The starting design was a nanobody, a single antibody domain, modelled against an ATP-binding cassette domain-containing protein from Periweissella. It rested on a mostly helical patch of the target, which it touched with its second and third complementarity-determining regions, CDR2 and CDR3. Every structure and every effect on binding described here is a computed estimate, presumably a reasonable one, and none was measured.

Starting nanobody: QVQLQESGGGTVQPGGSLKLSCSAAPESSFTFRPAGWFRQAPGQEREFVAGIGGTLGFPYYADSVKGRFTISRDNAMNAVYLQMNSVKAEDTAVYYCAALRPFRSLSVPEGYAYWGQGTQVTVSS

Target: MLELKKLSFAYNETDIIFKNLTKKIPYKRIGIIGSNGIGKTTLLNLIDGRDKYTGTINCSKSTFLVDFDLEKYGAFTVAEFFEMISSLKSFNSDLLYELCEKVNVNQLLDKKIKNLSKGSNKKIALLVAFASHRELLLLDEPFEAIDAASNQALMEILPRLEKELIIVSHDLGYLKCSVDKVYVMEGGKLDEL

Predicted structure:
Amino acid sequence: MLELKKLSFAYNETDIIFKNLTKKIPYKRIGIIGSNGIGKTTLLNLIDGRDKYTGTINCSKSTFLVDFDLEKYGAFTVAEFFEMISSLKSFNSDLLYELCEKVNVNQLLDKKIKNLSKGSNKKIALLVAFASHRELLLLDEPFEAIDAASNQALMEILPRLEKELIIVSHDLGYLKCSVDKVYVMEGGKLDEL
Amino acid sequence: QVQLQESGGGTVQPGGSLKLSCSAAPESSFTFRPAGWFRQAPGQEREFVAGIGGTLGFPYYADSVKGRFTISRDNAMNAVYLQMNSVKAEDTAVYYCAALRPFRSLSVPEGYAYWGQGTQVTVSS
């Protein structure tokens, strides 16, 4: 899936996140745990090409870093947002329709996105990512603030998707059900759990 | 535009089994579209029996058939199936296969755009 070669990144001279991180990740689905602020989100941003770094990130897969903040679409209803997404050739609208039924999102369709709870926004954003044609999904705390029934539906969906995953989560239970290997991030290093 | 054809109907004894099939022409948009089975007894409204997602294939069942019926699909064959086990007299009806419109509920017949002509299932001793 992914290879990091001498990956170095800092936000500034005193906020060094990675220093020569070298790791070959052969698994298609991984979880990352570690303390808040240790660099988990930073790693996802670097893999998605959102910041400059030194060294090399080898990834042949198209990435999708999921943004759970849908505020810029706040004036749209969920139905209007999904209709806009479904008109794009880069999304599988048939899959999106099935996901809406499975996660019970259809009852939200008439609501404006600005009026959705944090958990409902995350569900909408996740379904769009699952329906995308992108090959590697980068998920930062995807299970947080989502109701238990919806998280259970997500656990049933993930094994049926043909997607590679990098999931940052504090919930080791959900991670072990979702990924092939869990890594621990500590001190700018990434080691198998 | 989508021509659906049901098959496999007939007479079966109570407690018996029957398998219904629904297929469409290869050029149709039936493949990967959510699909459903509905049934209608004389003098009654058409009621939901089972539904299946298009891409991932998650099944859904009416309470009256849970544990007895199994819906499945084969997108390579452009077909959807309903395996009916432990059938009861109240399962006697004309069974219809249908394909769902975008963003509609699998359990509501008004959400479906295309319907087959129906196949009769009769449960009798």
């Amino acid at each position: 899936m992914l290879e990091l070669k001498k990956l170095s990144f800092a936000y500034n001279e005193t906020d060094i996140i990675f220093k020569n991180l070298t790791k070959k990740i052969p698994y298609k689905r991984i979880g990352i745990i570690g303390s808040n602020g240790i660099g988990k989100t930073t790693l996802l941003n670097l893999i998605d090409g959102r910041d400059k770094y030194t060294g090399t990130i080898n990834c042949s897969k198209s990435t999708f870093l999921v943004d759970f903040d849908l505020e810029k679409y706040g004036a749209f209803t969920v139905a209007e947002f999904f209709e806009m997404i479904s008109s794009l050739k880069s999304f599988n609208s048939d899959l999106l329709y099935e996901l809406c039924e499975k996660v019970n999102v259809n009852q939200l369709l008439d609501k404006k996105i600005k009026n959705l709870s944090k958990g409902s926004n995350k569900k909408i954003a996740l379904l769009v990512a699952f329906a995308s044609h992108r090959e590697l999904l980068l998920l930062d705390e995807p299970f947080e603030a989502i109701d238990a029934a919806s998280n259970q539906a997500l656990m049933e969906i993930l094994p049926r998707l043909e997607k590679e995953l990098i999931i940052v989560s504090h919930d080791l239970g959900y991670l072990k059900c979702s990924v092939d290997k869990v890594y621990v991030m500590e001190g700018g290093k990434l080691d198998e759990l | 535009q989508v021509q659906l054809q049901e098959s496999g109907g007939g007479t079966v004894q109570p407690g018996g089994s029957l398998k219904l099939s629904c297929s469409a022409a290869p050029e149709s948009s039936f493949t990967f579209r959510p699909a459903g089975w509905f049934r209608q007894a004389p003098g009654q409204e058409r009621e939901f029996v089972a539904g299946i997602g298009g891409t991932l294939g998650f099944p859904y069942y009416a309470d009256s058939v849970k544990g007895r019926f199994t819906i499945s699909r084969d997108n390579a064959m452009n077909a959807v199936y309903l395996q009916m086990n432990s059938v009861k007299a109240e399962d006697t009806a004309v069974y219809y296969c249908a394909a769902l419109r975008p963003f509609r509920s699998l359990s509501v017949p008004e959400g479906y755009a295309y319907w087959g002509q129906g196949t009769q299932v009769t449960v009798s001793s």

Residues are numbered sequentially along each chain, without an antibody numbering scheme. In CDR2, the backbone of Thr55, Leu56, Gly57 and Phe58 formed hydrogen bonds to the target's Glu98, and that of Leu56 and Gly57 also bonded to its Arg160. The side chains of Leu56 and Phe58 lay against neighboring target residues, while Tyr60 reached the target's Glu101 and Lys102. In CDR3, Pro102 and Phe103 met the target's Tyr97, Phe103 also touched its Phe82, and Leu106 leaned on its Glu101. Each new design was made from the working design, the best one so far, and compared with it. Edits always refer to nanobody residues.

The first design carried Phe58Trp in CDR2, and predicted affinity decreased sharply. Phe58 had nestled against the target's Lys102, Glu156, Ile157 and Arg160. Although most of these are charged, their side chains have hydrocarbon stretches on which a flat ring can lie. With tryptophan, the calculation found no reliable placement for the nanobody, so the larger double ring may have been too much for this space.

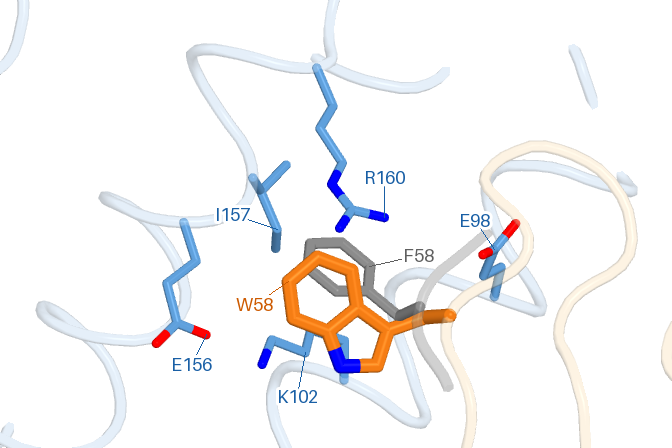
Phe58Trp is shown near the target's Glu98, Lys102, Glu156, Ile157 and Arg160, with the old side chain in gray, the new one in orange and target residues in blue. The close-ups each come from a single predicted structure, whose polar contacts are dashed; the text counts only contacts that most of the models share.

Tyr60Leu, also in CDR2, left the ranking essentially unchanged. Tyrosine had rested on the target's Glu101 and hydrogen-bonded to the backbone of its Lys102, whereas leucine only grazed Glu101. Elsewhere, Leu56 lost touch with the target's Leu161 and Gly57 lost its bond to Arg160, but Phe58 settled against Glu98, and the backbone of Arg104 and Ser105 bonded to the target's Tyr97. These gains may have offset the losses. The starting sequence remained the working design.

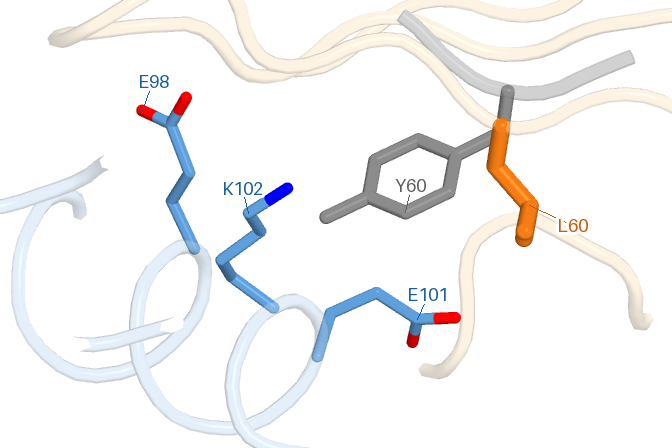
Tyr60Leu is shown with the target's Glu98, Glu101 and Lys102.

Gly53Lys was strongly disfavored by the calculation. Gly53, in CDR2, had made only glancing contact with the target's Glu98. A lysine might in principle pair with that acid, but this design had no dependable pose. Glycine takes little room and allows unusual backbone angles, so a long side chain here plausibly crowded or reshaped the loop.

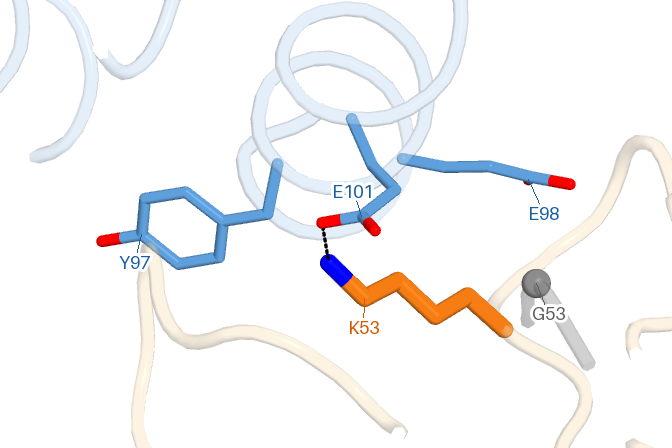
Gly53Lys is shown with the target's Tyr97, Glu98 and Glu101.

With Leu56Asn, the design ranked far lower. Leu56 had been tucked against the target's Leu95 and Leu161 and the side chains of Glu98 and Arg160, a setting suited to a nonpolar group. Asparagine has a similar branched shape but ends in a polar amide, which is costly to remove from water unless it finds hydrogen-bond partners. That mismatch may be why no convincing complex emerged.

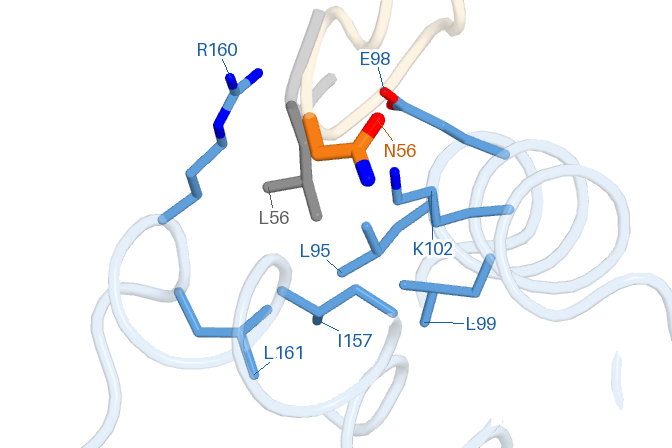
Leu56Asn, laid onto the earlier design's pose, is shown with the target's Leu95, Glu98, Leu99, Lys102, Ile157, Arg160 and Leu161.

Phe58Ile brought a large decrease in predicted affinity. The position of the nanobody became uncertain, leaving no new contacts to compare with those of the ring. Isoleucine is hydrophobic, but it is shorter than phenylalanine and branches next to the backbone. It probably could not cover the same surface between the target's Lys102 and Arg160.

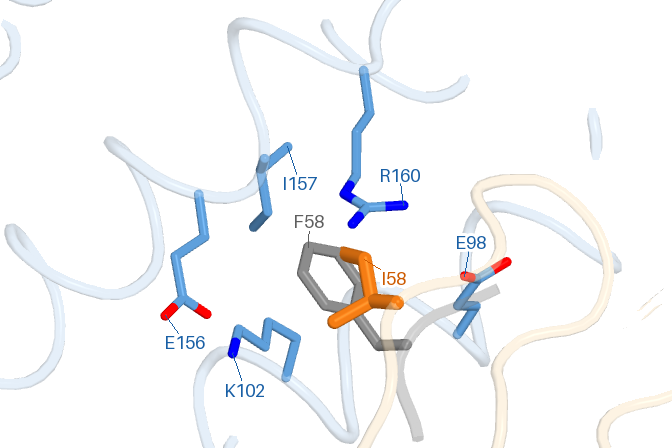
Phe58Ile is shown with the target's Glu98, Lys102, Glu156, Ile157 and Arg160.

The design with Leu56Met ranked about level with the working design. Methionine kept the contacts with the target's Leu95, Arg160 and Leu161, exchanged packing on Glu98 for packing on Ile157, and preserved the backbone bonds to Glu98 and Arg160. The neighboring Gly57 lost its bond to Arg160. A flexible nonpolar chain could apparently stand in for leucine, but it offered no advantage and was not kept.

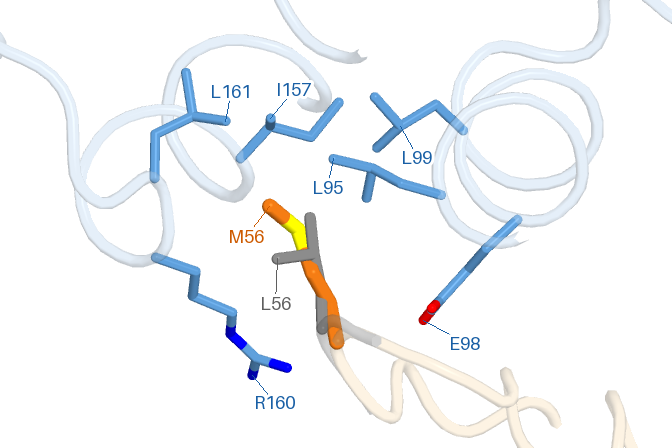
Leu56Met is shown with the target's Leu95, Glu98, Leu99, Ile157, Arg160 and Leu161.

At the same position, Leu56Pro ranked far lower. No trustworthy pose was obtained. Proline is nonpolar, but its ring folds back onto the backbone, limiting its reach and removing the amide hydrogen. It likely could neither fill the space beside the target's Leu95 and Leu161 nor maintain leucine's backbone bonding to Glu98.

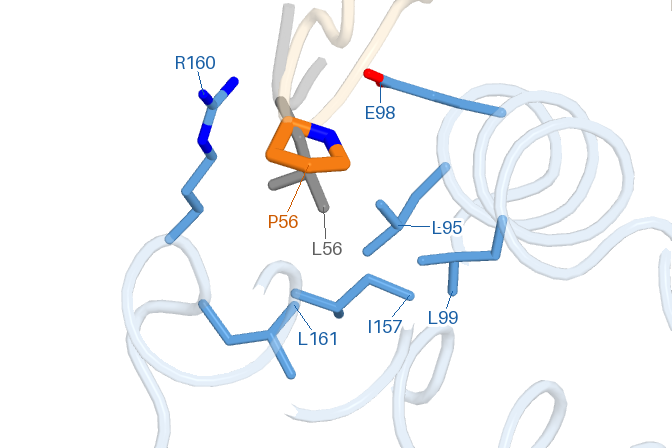
Leu56Pro, laid onto the earlier design's pose, is shown with the target's Leu95, Glu98, Leu99, Ile157, Arg160 and Leu161.

The calculation strongly disfavored Phe58Tyr. The edit added only a hydroxyl at the tip of the ring, yet the nanobody could no longer be placed with confidence. The extra length and polarity may have fitted poorly near the target's Glu156 and Ile157, although without a pose this remained an inference.

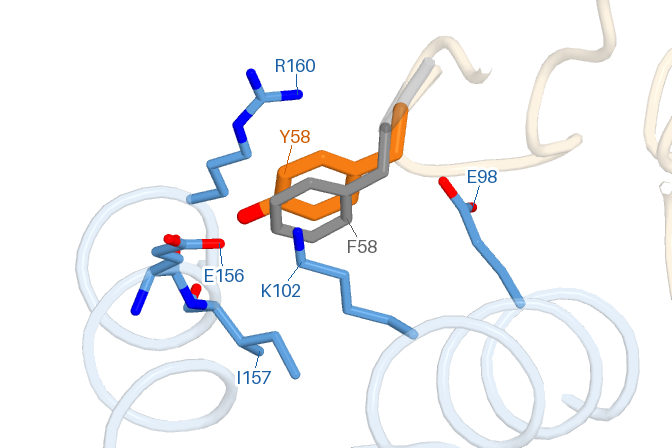
Phe58Tyr is shown with the target's Glu98, Lys102, Glu156, Ile157 and Arg160.

Thr55Pro, in CDR2, increased predicted affinity. Threonine had touched the target's Leu95 and made a backbone hydrogen bond to Glu98. Proline gave up that bond but spread its ring over Asp94, Leu95 and Glu98, while Tyr60 eased away from the target's Glu101. The broader packing, perhaps helped by a stiffer loop, seems to have outweighed the losses. Proline thus had opposite effects at adjacent positions, and the Pro55 variant became the working design.

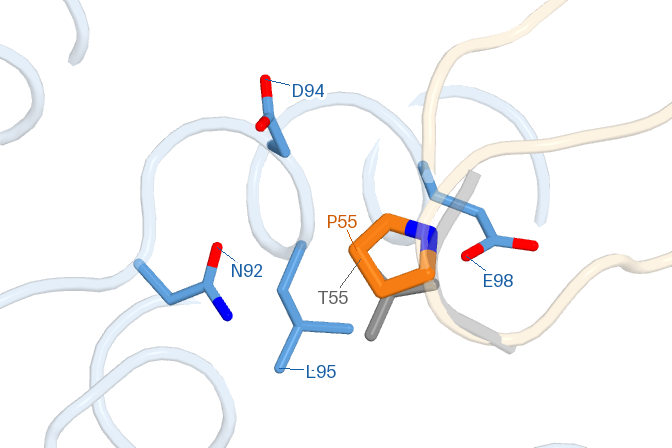
Thr55Pro is shown with the target's Asn92, Asp94, Leu95 and Glu98.

On this background, Phe58Leu ranked far lower. Leucine retained the backbone bond to the target's Glu98 and still lay against Glu98, Lys102 and Arg160, but it no longer reached Glu156 or Ile157. Tyr60 regained its contact with Glu101, evidently too little to compensate. The result suggested that the far end of the phenylalanine ring did useful work.

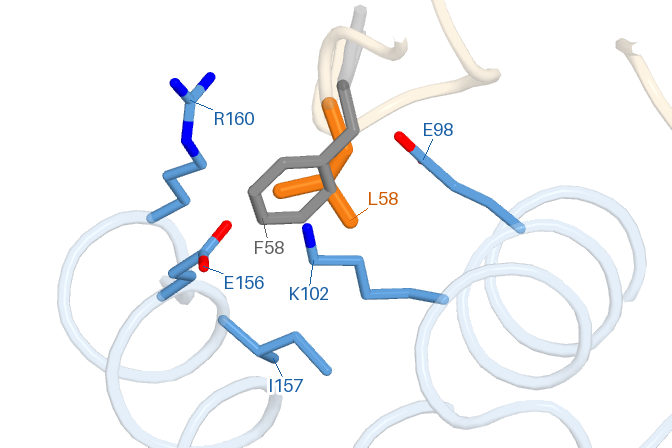
Phe58Leu is shown with the target's Glu98, Lys102, Glu156, Ile157 and Arg160.

In CDR3, Phe103Trp made little difference to predicted affinity. In the working design, Phe103 packed only against the target's Tyr97. Tryptophan added contacts with Phe82 and Leu109 and a hydrogen bond to Tyr97, and Tyr60 again rested on Glu101. There was room for the larger ring, but the richer contacts did not explain the unchanged ranking. Phenylalanine stayed.

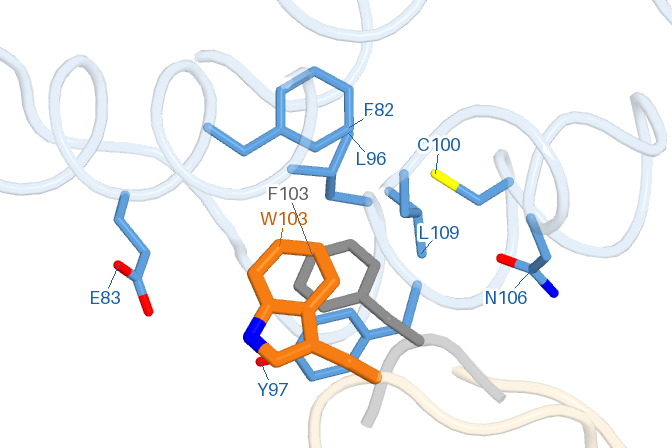
Phe103Trp is shown with the target's Phe82, Glu83, Leu96, Tyr97, Cys100, Asn106 and Leu109.

The next design combined Phe58Tyr with Tyr60Lys, and it ranked lower. Tyr58 kept most of the old ring's contacts, but at the target's Glu156 it made a hydrogen bond to the backbone in place of packing. Lys60 formed a salt bridge with the target's Glu101, which Tyr60 had only brushed, and Leu56 lost contact with Leu161. The penalty was milder than for Phe58Tyr alone, but Pro55 was now present too, so the difference could not be assigned to the lysine. Neither edit was kept.

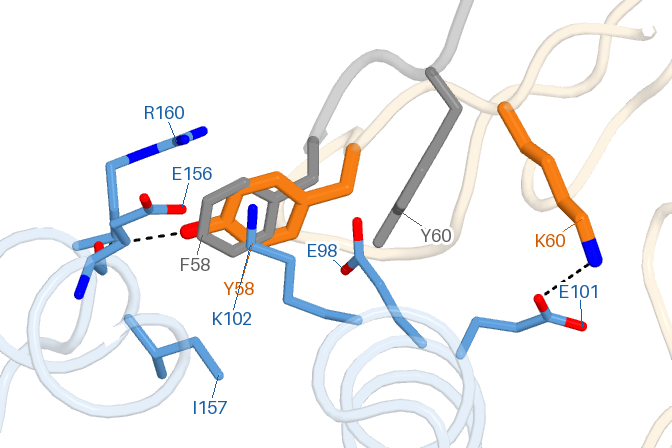
Phe58Tyr and Tyr60Lys are shown with the target's Glu98, Glu101, Lys102, Glu156, Ile157 and Arg160.

Leu106Ile, in CDR3, was favored by the calculation. Leu106 had no persistent contact with the target in the working design, whereas Ile106 made a backbone hydrogen bond to Glu101. Because the new bond came from the backbone, the side chain probably acted indirectly, its branching near the main chain holding the loop in a suitable shape. Ile106 joined Pro55 in the working design.

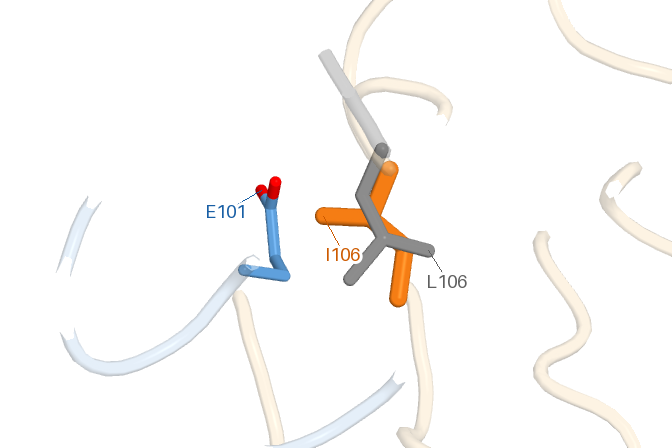
Leu106Ile is shown with the target's Glu101.

Phe58Tyr was then made alone on this background, and predicted affinity decreased steeply. Phenylalanine had still been packed against the target's Glu98, Lys102, Glu156, Ile157 and Arg160, while the tyrosine design again lacked a reliable pose. Pro55 and Ile106 together were therefore not enough to accommodate the hydroxyl.

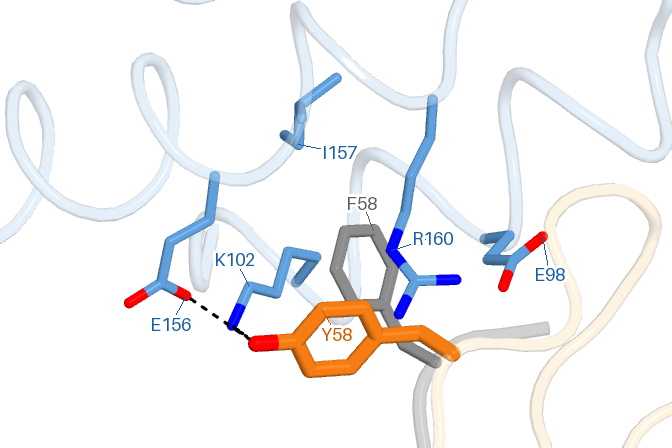
Phe58Tyr is shown with the target's Glu98, Lys102, Glu156, Ile157 and Arg160.

With Arg104Ala in CDR3, the ranking stayed about the same. Arginine and alanine both merely skimmed the target's Glu101 and Asn106, although the adjacent Phe103 gained a backbone hydrogen bond to Asn106. The long, charged side chain appeared dispensable, but the edit was not carried forward.

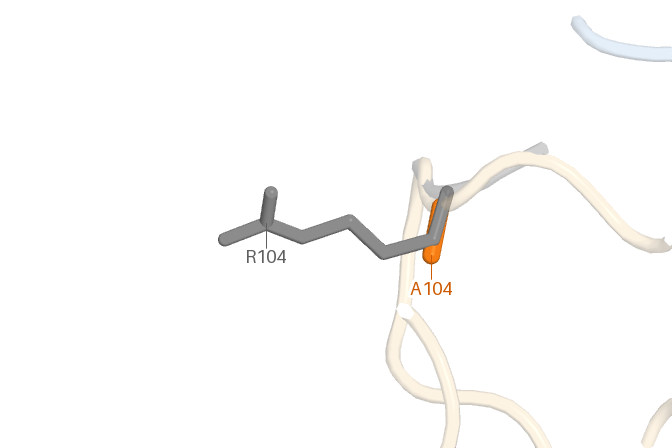
Arg104Ala is shown, with no target residue close enough to be drawn.

A design pairing Gly54Ser in CDR2 with Ser105Thr in CDR3 ranked higher. Ser54 made a backbone hydrogen bond to the target's Glu98, as glycine had, and Thr105 touched Glu101 as lightly as serine had. The contacts thus offered no explanation. Either edit might have steadied its loop, but neither was tested alone, so neither could be given the credit. Both entered the working design.

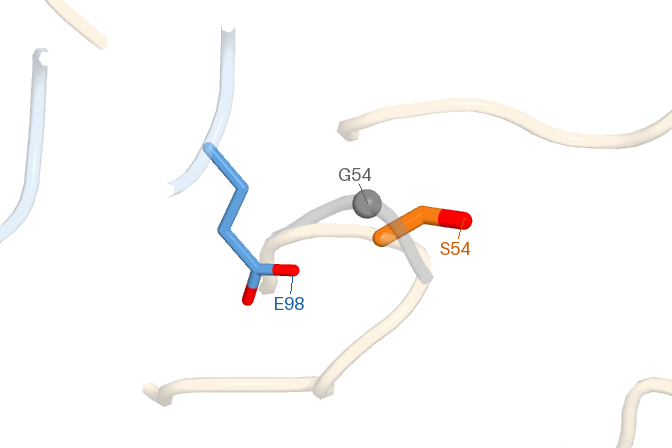
Gly54Ser is shown with the target's Glu98.

Gly57Leu, in CDR2, was heavily disfavored. The backbone hydrogen bonds to the target's Glu98 and Arg160 survived, and the leucine gained no packing, so the contacts did not account for the size of the loss. One possibility is that the loop needs a backbone conformation here that glycine adopts easily and leucine only with strain.

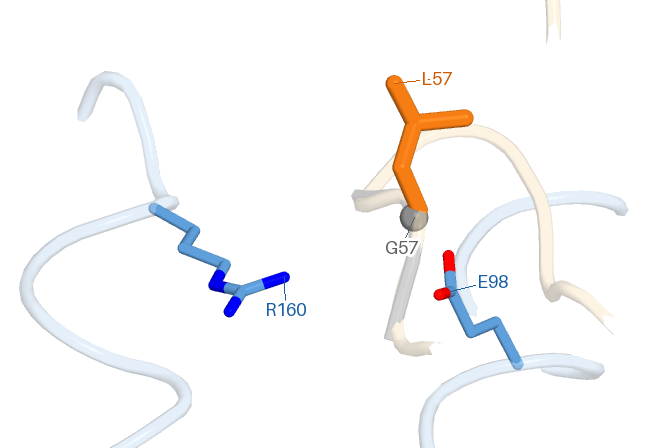
Gly57Leu is shown with the target's Glu98 and Arg160.

Predicted affinity increased with Arg104Gly. Like arginine, glycine made only faint contact with the target's Glu101 and Asn106, and Phe103 gained a backbone hydrogen bond to Asn106. That bond had also appeared with alanine, which brought no gain, so it was not a sufficient explanation. Glycine's backbone freedom may have let CDR3 settle more comfortably, although Ser54 and Thr105 had also been added since the alanine design. The edit was kept.

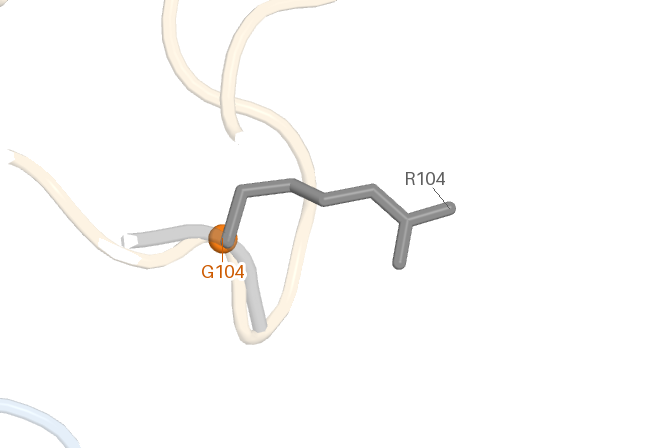
Arg104Gly is shown, with no target residue close enough to be drawn.

This design was the best overall. It carried Gly54Ser, Thr55Pro, Arg104Gly, Ser105Thr and Leu106Ile, ranked far higher than the starting design, and had a confidently predicted interface.

Final nanobody: QVQLQESGGGTVQPGGSLKLSCSAAPESSFTFRPAGWFRQAPGQEREFVAGIGSPLGFPYYADSVKGRFTISRDNAMNAVYLQMNSVKAEDTAVYYCAALRPFGTISVPEGYAYWGQGTQVTVSS

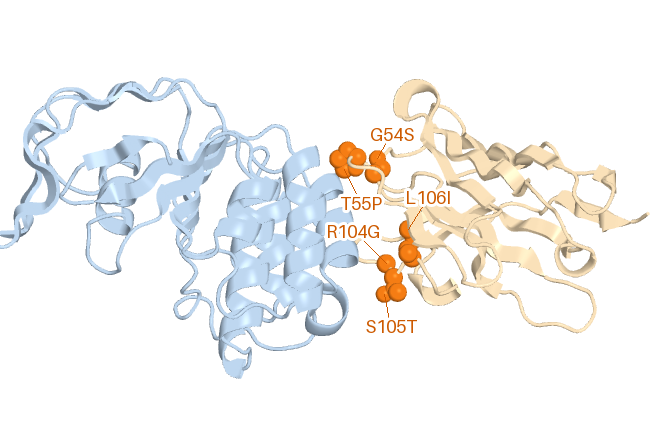
The final complex is shown with the target in pale blue, the nanobody in pale orange and the side chains that differ from the start as orange spheres.

Against this target, the predictions favored a CDR2 that presents its backbone to the target's Glu98, through Ser54, Leu56, Gly57 and Phe58, and sets nonpolar side chains on the surrounding surface. Position 58 called for phenylalanine, spanning the target's Glu98, Lys102, Glu156, Ile157 and Arg160. Position 56 needed a nonpolar chain with some reach, leucine or methionine, beside Leu95 and Arg160, and position 55 did better with proline against Asp94 and Leu95. Position 60 was more forgiving, accepting tyrosine or leucine near Glu101.

In CDR3, the calculation favored an aromatic ring at position 103, with phenylalanine and tryptophan about equal. In the final model, Phe103 lay among the target's Phe82, Leu96, Tyr97, Cys100 and Leu109, with Pro102 alongside on Tyr97. Glycine was preferred at 104 and isoleucine at 106, where it both packed against and bonded to the target's Glu101, while Ser54 and Thr105 were supported only as a pair. The predictions argued against tryptophan, tyrosine, leucine or isoleucine at 58, asparagine or proline at 56, and bulky replacements for Gly53 or Gly57. They favored preserving the fit of Leu56 and Phe58 and making modest edits around them and in CDR3, since extra contacts alone did not guarantee a higher rank.